Side-chain preferences of a minibinder against carbon monoxide dehydrogenase

The surface that this binder covers is a largely hydrophobic groove, formed by a β-sheet and bordered by helices and loops. It belongs to a carbon monoxide dehydrogenase from Alphaproteobacteria, and the sequence used here may represent a single domain of that protein.

Target sequence: MEMQDRQIIAAPRLTVFEAILTPEMLKACIPGAEEVTGSPDEGFEAVVVQKVGPVKAKFKGAVTMEDVVPGSSLRLIGEGKGGAAGFAKGTAVITLADHPDGCELVYTVEAKIGGKIAQLGSRIIDGFAKKMADQFFERFKGELEGVAQS

Starting binder sequence: SGALGFLAFFFNFMAIALLAIEVIKYLVKRKRKKGKKIKVEDVDDEDFKEVVLKLFQLHLEDGDGKNTDKSFKEISKVVDKILDKKLEEKNQ

Backbone model:
């Protein structure tokens, strides 16, 4: 799976950069997140739980950061294992620049999915990824607008 | 933020895909208790896609998770229909 996009965020570049590094922001923006622990230096662990009626599932993922240029760019390396369902591993490169309307964010993502989940096919997976990214982005912008008013 | 948000949604997508497997296991177990001869392995890739897609849709509609019992009734209809179809094919 490969994705790239460009977003304009109505917040200062340094505010956007710091929010990316904040586990409380990640927990607030990720549906189903019950725990986000760690730090940019040590990496983050996220526990996401989803449930429907009497049934629930838990996914634990890890994110590490490389090539950090404060306020400017970073590389994210994410991975997680879902037991019988499979695994996921991905790399994202994020670049921030100042913009008259706030901050320009450019990203590229490459991800590999294995096991039973890979049987869904790349078209289905990419479609869901886009829809879920839109939902996260709405939450993230909402949180940053609240912070900017503070 | 978009790329970090994408990775975070990717983990959530993985959690929902795992949930689909657990729902199928739960409903297969329930049918086996009633004497039906059905296995998780009888659910093919196209049926698995349908379950994942429906769970995703229900998750988006129930954004804060307050209606999980209603969502379970909906997904149970989808999965039971799939399992009943597979049972009919075995009686061929």
């Amino acid at each position: 799976m490969e994705m790239q996009d460009r977003q304009i965020i109505a917040a200062p570049r340094l505010t956007v950069f710091e929010a990316i590094l904040t586990p409380e922001m990640l927990k607030a923006c990720i549906p189903g997140a019950e725990e986000v622990t760690g730090s940019p230096d040590e990496g983050f662990e996220a526990v996401v739980v989803q449930k429907v009626g009497p049934v629930k599932a838990k996914f634990k993922g890890a994110v590490t950061m490389e090539d950090v240029v404060p306020g400017s760019s970073l590389r994210l390396i994410g991975e997680g294992k879902g037991g019988a369902a499979g695994f996921a591993k991905g790399t994202a490169v994020i670049t921030l620049a100042d913009h008259p309307d706030g901050c320009e964010l450019v990203y590229t993502v490459e991800a590999k999915i294995g096991g039973k989940i890979a049987q869904l096919g790349s078209r289905i997976i990419d479609g869901f990824a886009k829809k879920m990214a839109d939902q996260f982005f709405e939450r993230f912008k909402g949180e940053l607008e609240g912070v900017a008013q503070s | 933020s978009g790329a970090l948000g994408f990775l975070a949604f990717f983990f959530n997508f993985m959690a929902i895909a795992l949930l689909a497997i657990e729902v199928i296991k739960y409903l297969v177990k329930r049918k086996r208790k009633k004497g039906k001869k059905i296995k998780v392995e009888d659910v093919d890739d196209e049926d698995f896609k349908e379950v994942v897609l429906k769970l995703f849709q229900l998750h988006l509609e129930d954004g804060d998770g307050k209606n999980t019992d209603k969502s379970f009734k909906e997904i149970s209809k989808v999965v039971d229909k799939i399992l009943d179809k597979k049972l009919e094919e075995k009686n061929q």

The binder has 92 residues. Its first helix lies along the groove, its second meets the target's helical stretch from K116 to M132, and its third touches the target turn around G53. All structures and binding outcomes described here are computed predictions, and none comes from an assay. Each mutant is built on the running best, initially the starting design, and compared with it.

1. Per the model, binding after F6->I moves neither up nor down appreciably. In helix 1, the phenylalanine lies against target M1 and V109, whereas isoleucine reaches only V109. A smaller hydrophobic side chain appears sufficient on this part of the sheet, and the starting design remains the running best.

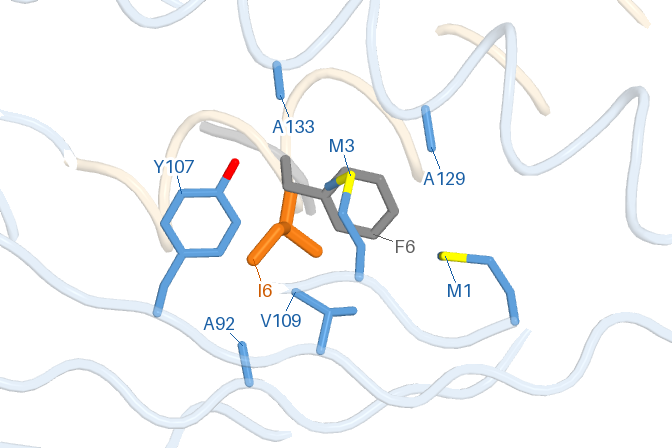
F6->I near target M1, Y107 and V109, with the old side chain in gray, the new one in orange and target residues in blue. These views use one predicted model apiece and draw its polar contacts as dashes; the text counts only contacts that most of the models share.

2. L18->H is predicted to make the binder stick about as tightly as before. This helix 1 position exchanges contacts with target F59 and G82 for one with A57, and binder A15 loses target V48. The site seems to tolerate a more polar residue, but the mutation is not retained.

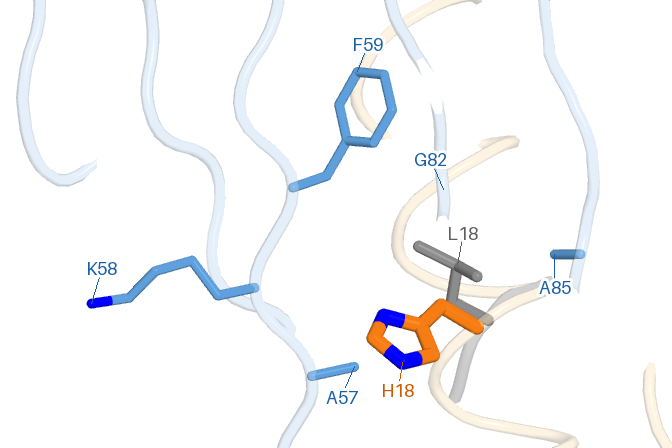
L18->H beside target A57, F59 and G82.

3. F56->M is likely beneficial for binding, according to the prediction. From helix 2, phenylalanine touches target F128 and M132, while methionine touches I124, I125 and F128. Its flexible chain may fit this helical surface better than a rigid ring. Other contacts also shift: binder A8 replaces binder F9 against target M132, and binder N12 gains target F128, so the benefit need not be purely local. This mutant becomes the running best.

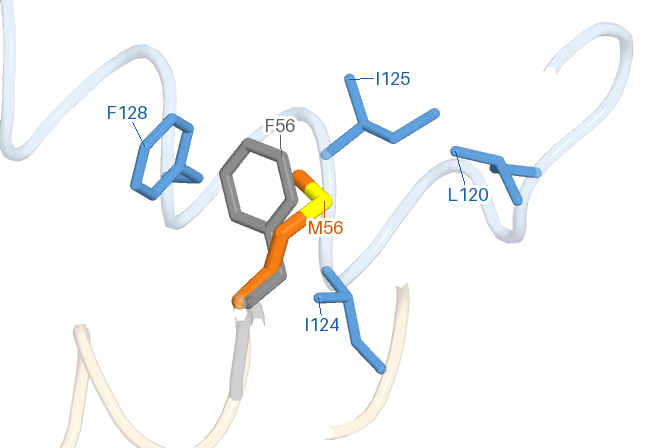
F56->M among target L120, I124, I125 and F128, with the old binder superimposed on the new pose.

4. The L53->I mutant is expected to be about as able to bind as the running best. Both isomers rest against target L120 and I124 from helix 2, consistent with an even hydrophobic exchange. Binder I16 loses target Q50 and binder M56 loses target I124 without evident cost. The running best is unchanged.

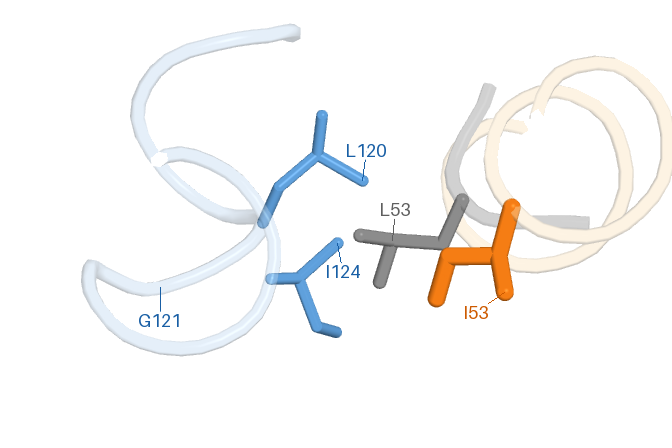
L53->I next to target L120, G121 and I124.

5. G5->I + F11->T, on examination, hardly moves predicted binding. Both positions lie in helix 1. Glycine only grazes the target, whereas isoleucine reaches target Y107, A133 and F137. At position 11, threonine keeps target V48 and F59 but gives up the ring's contacts with A46, G61 and V63. A gain may offset a loss, although neither mutation is tested alone, and neither is carried forward.

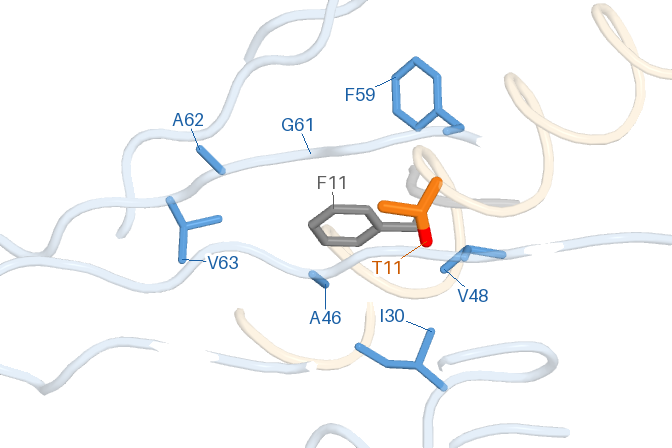
F11->T with target A46, V48, F59, G61 and V63.

6. Modelled binding after F13->L + L53->I moves upward relative to the running best. Leucine at position 13 of helix 1 retains target I113, I117 and F128 while releasing L120, and position 53 keeps its partners. Because L53->I alone is neutral on the same background, the gain probably depends on F13->L, either by itself or through the pairing. The smaller side chain may sit more comfortably among the target's hydrophobic residues. Both mutations enter the running best.

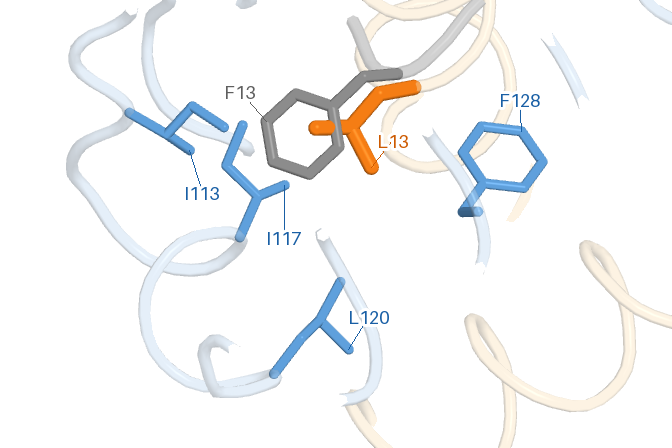
F13->L among target I113, I117, L120 and F128.

7. Put simply, K49->M leaves the binder's predicted hold on the target much as before. In helix 2, lysine contacts target L120, and methionine adds K116, I117 and Q119. The wider contact brings no clear advantage, perhaps because the aliphatic part of lysine already supplies the useful packing. Lysine stays.

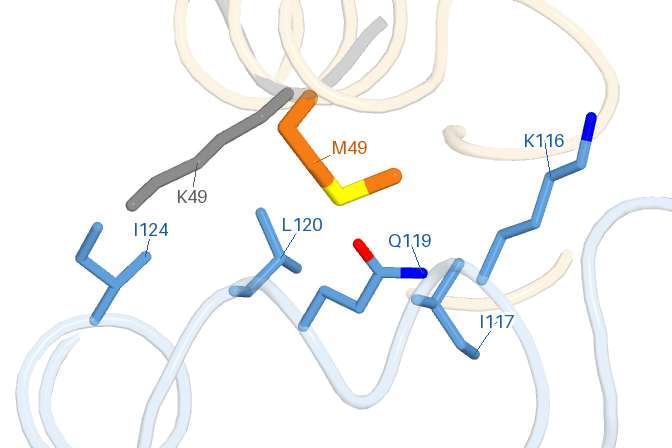
K49->M alongside target K116, I117, Q119 and L120.

8. I53->V is computed to be roughly neutral for binding. The shorter helix 2 side chain still meets target I124 but no longer reaches L120, which suggests that this particular contact is dispensable. The running best keeps isoleucine.

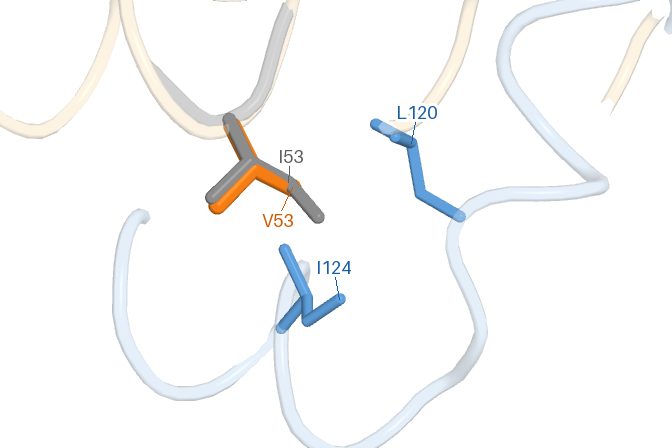
I53->V facing target L120 and I124.

9. The Y26->K + F72->L mutant is predicted to be less able to bind the target. Binder Y26 in helix 1 covers target P54 and V55, and binder F72 in helix 3 covers target V52, G53 and P54. Both replacements lose P54 while keeping the other partners. Aromatic rings often stack well against proline, so uncovering it is a plausible cause, although binder F11 and N12 also lose packing against target I30 and P31, respectively. The two mutations cannot be judged separately, and both are discarded.

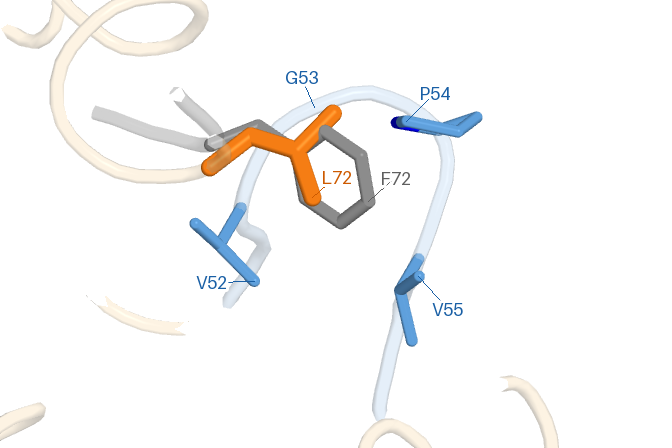
F72->L at target V52, G53, P54 and V55.

10. F10->L, on examination, improves predicted binding. The helix 1 phenylalanine spans target G78, E79, A88 and K89, whereas leucine contacts only K89, so the local contacts do not explain the gain. Nearby, binder F6 acquires target L76 and A92, and reduced bulk may let the helix settle better against the sheet. The mutation joins the running best.

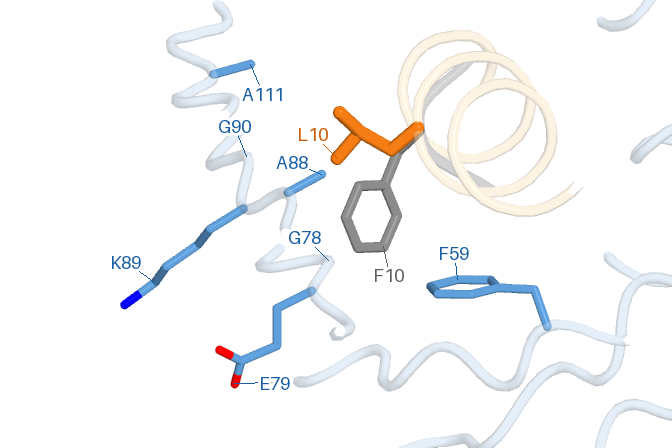
F10->L near target G78, E79, A88 and K89.

11. In the model, binding after L10->I stays about level. Isoleucine keeps target K89 and adds A88, while binder A8 loses target I30. Either aliphatic isomer apparently suits this position in helix 1, and leucine is kept.

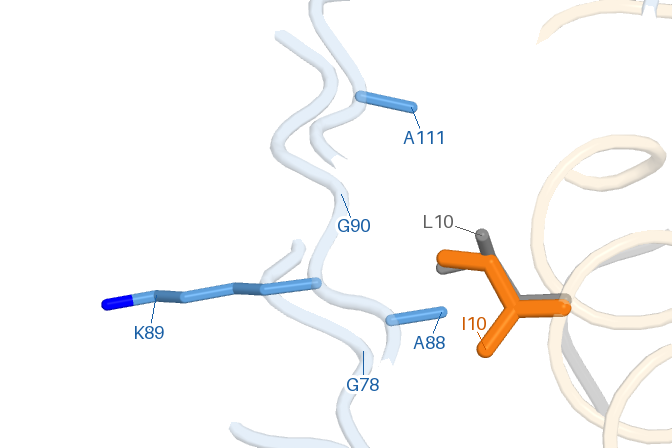
L10->I beside target G78, A88, K89 and G90.

12. L4->G + T68->S is expected to leave the binder sticking much as before. In helix 1, leucine sits among target I20, L26, L76 and F136, whereas glycine merely brushes I30 and F136. In helix 3, serine preserves one hydrogen bond to the backbone of target G53, but the bond between the two main chains disappears. The contacts do not explain why these losses cost so little. Neither mutation is adopted.

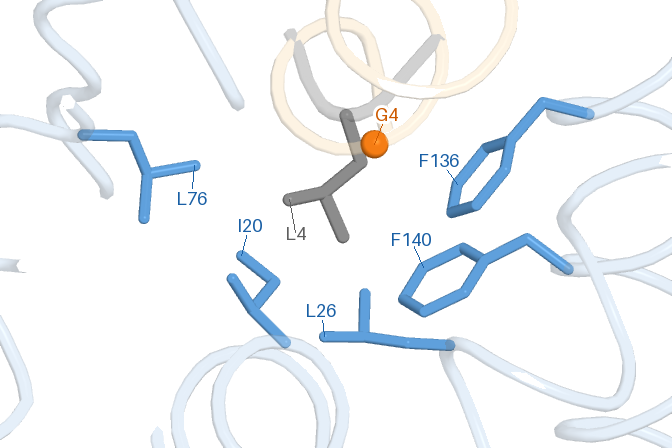
L4->G with target I20, L26, L76 and F136.

13. D45->L is likely neutral for predicted binding. The helix 2 aspartate both touches and hydrogen-bonds to target Q119, and leucine preserves only the packing. The bond may contribute little because water can satisfy the same polar groups. Aspartate remains in the running best.

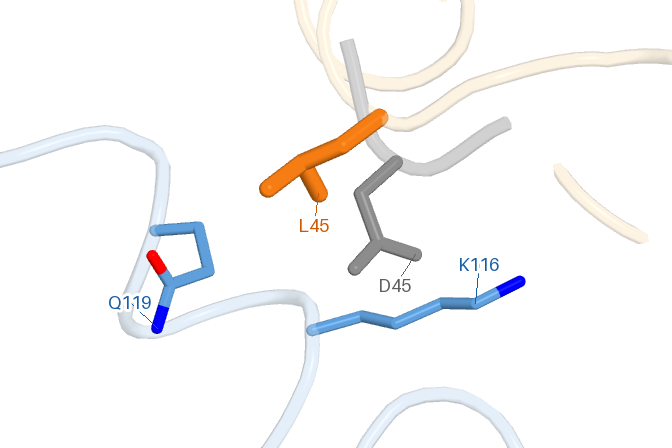
D45->L next to target K116 and Q119.

14. The I53->M mutant is modelled as about equally able to bind. Methionine meets the same target residues as isoleucine, L120 and I124, and is not carried forward. Taken with the leucine and valine results, this suggests that the helix 2 site is fairly indifferent to the shape of a medium-sized hydrophobic side chain.

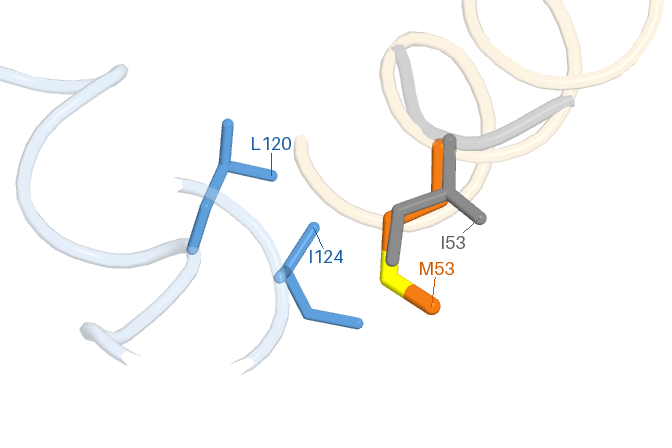
I53->M alongside target L120 and I124.

15. L18->D, on examination, scarcely shifts computed binding. Leucine in helix 1 lies against target F59 and G82, whereas aspartate has only glancing contact with A57, F59 and G83 to A85. As with histidine, the tolerance suggests a peripheral position where a polar group can remain hydrated. The running best stands.

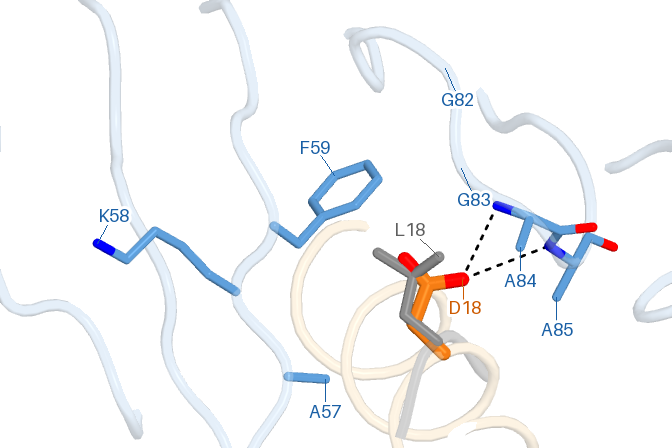
L18->D near target A57, F59, G82 and A85.

The best design overall is mutant 10, which carries F10->L + F13->L + L53->I + F56->M. Its predicted binding is far better than that of the starting design, and its interface is modelled with confidence.

Final binder sequence: SGALGFLAFLFNLMAIALLAIEVIKYLVKRKRKKGKKIKVEDVDDEDFKEVVIKLMQLHLEDGDGKNTDKSFKEISKVVDKILDKKLEEKNQ

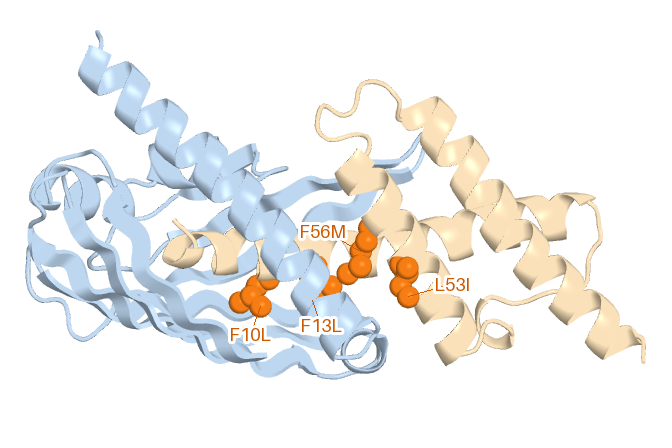
The final complex, with the target in pale blue, the binder in pale orange and the side chains of F10->L + F13->L + L53->I + F56->M as orange spheres.

The predictions favor a binder whose first helix fills the groove with hydrophobic side chains. Binder F9, F11, M14 and L19 make broad contacts there, while binder N12 and H59 hydrogen-bond to target Q50, although none of these positions is tested alone. The gains accompany replacement of phenylalanine by leaner side chains: leucine or isoleucine at binder position 10 against the sheet, methionine at 56 beside target F128, and probably leucine at 13. Binder position 53 accepts several hydrophobic residues, position 18 tolerates polar ones, and added hydrophobicity at 45 or 49 offers no clear benefit.

The predictions argue against phenylalanine at binder positions 10 and 56, and probably 13, but also against removing both rings at binder Y26 and F72. This target appears to prefer moderate bulk at those three interior sites and aromatic cover over the turn that bears its P54.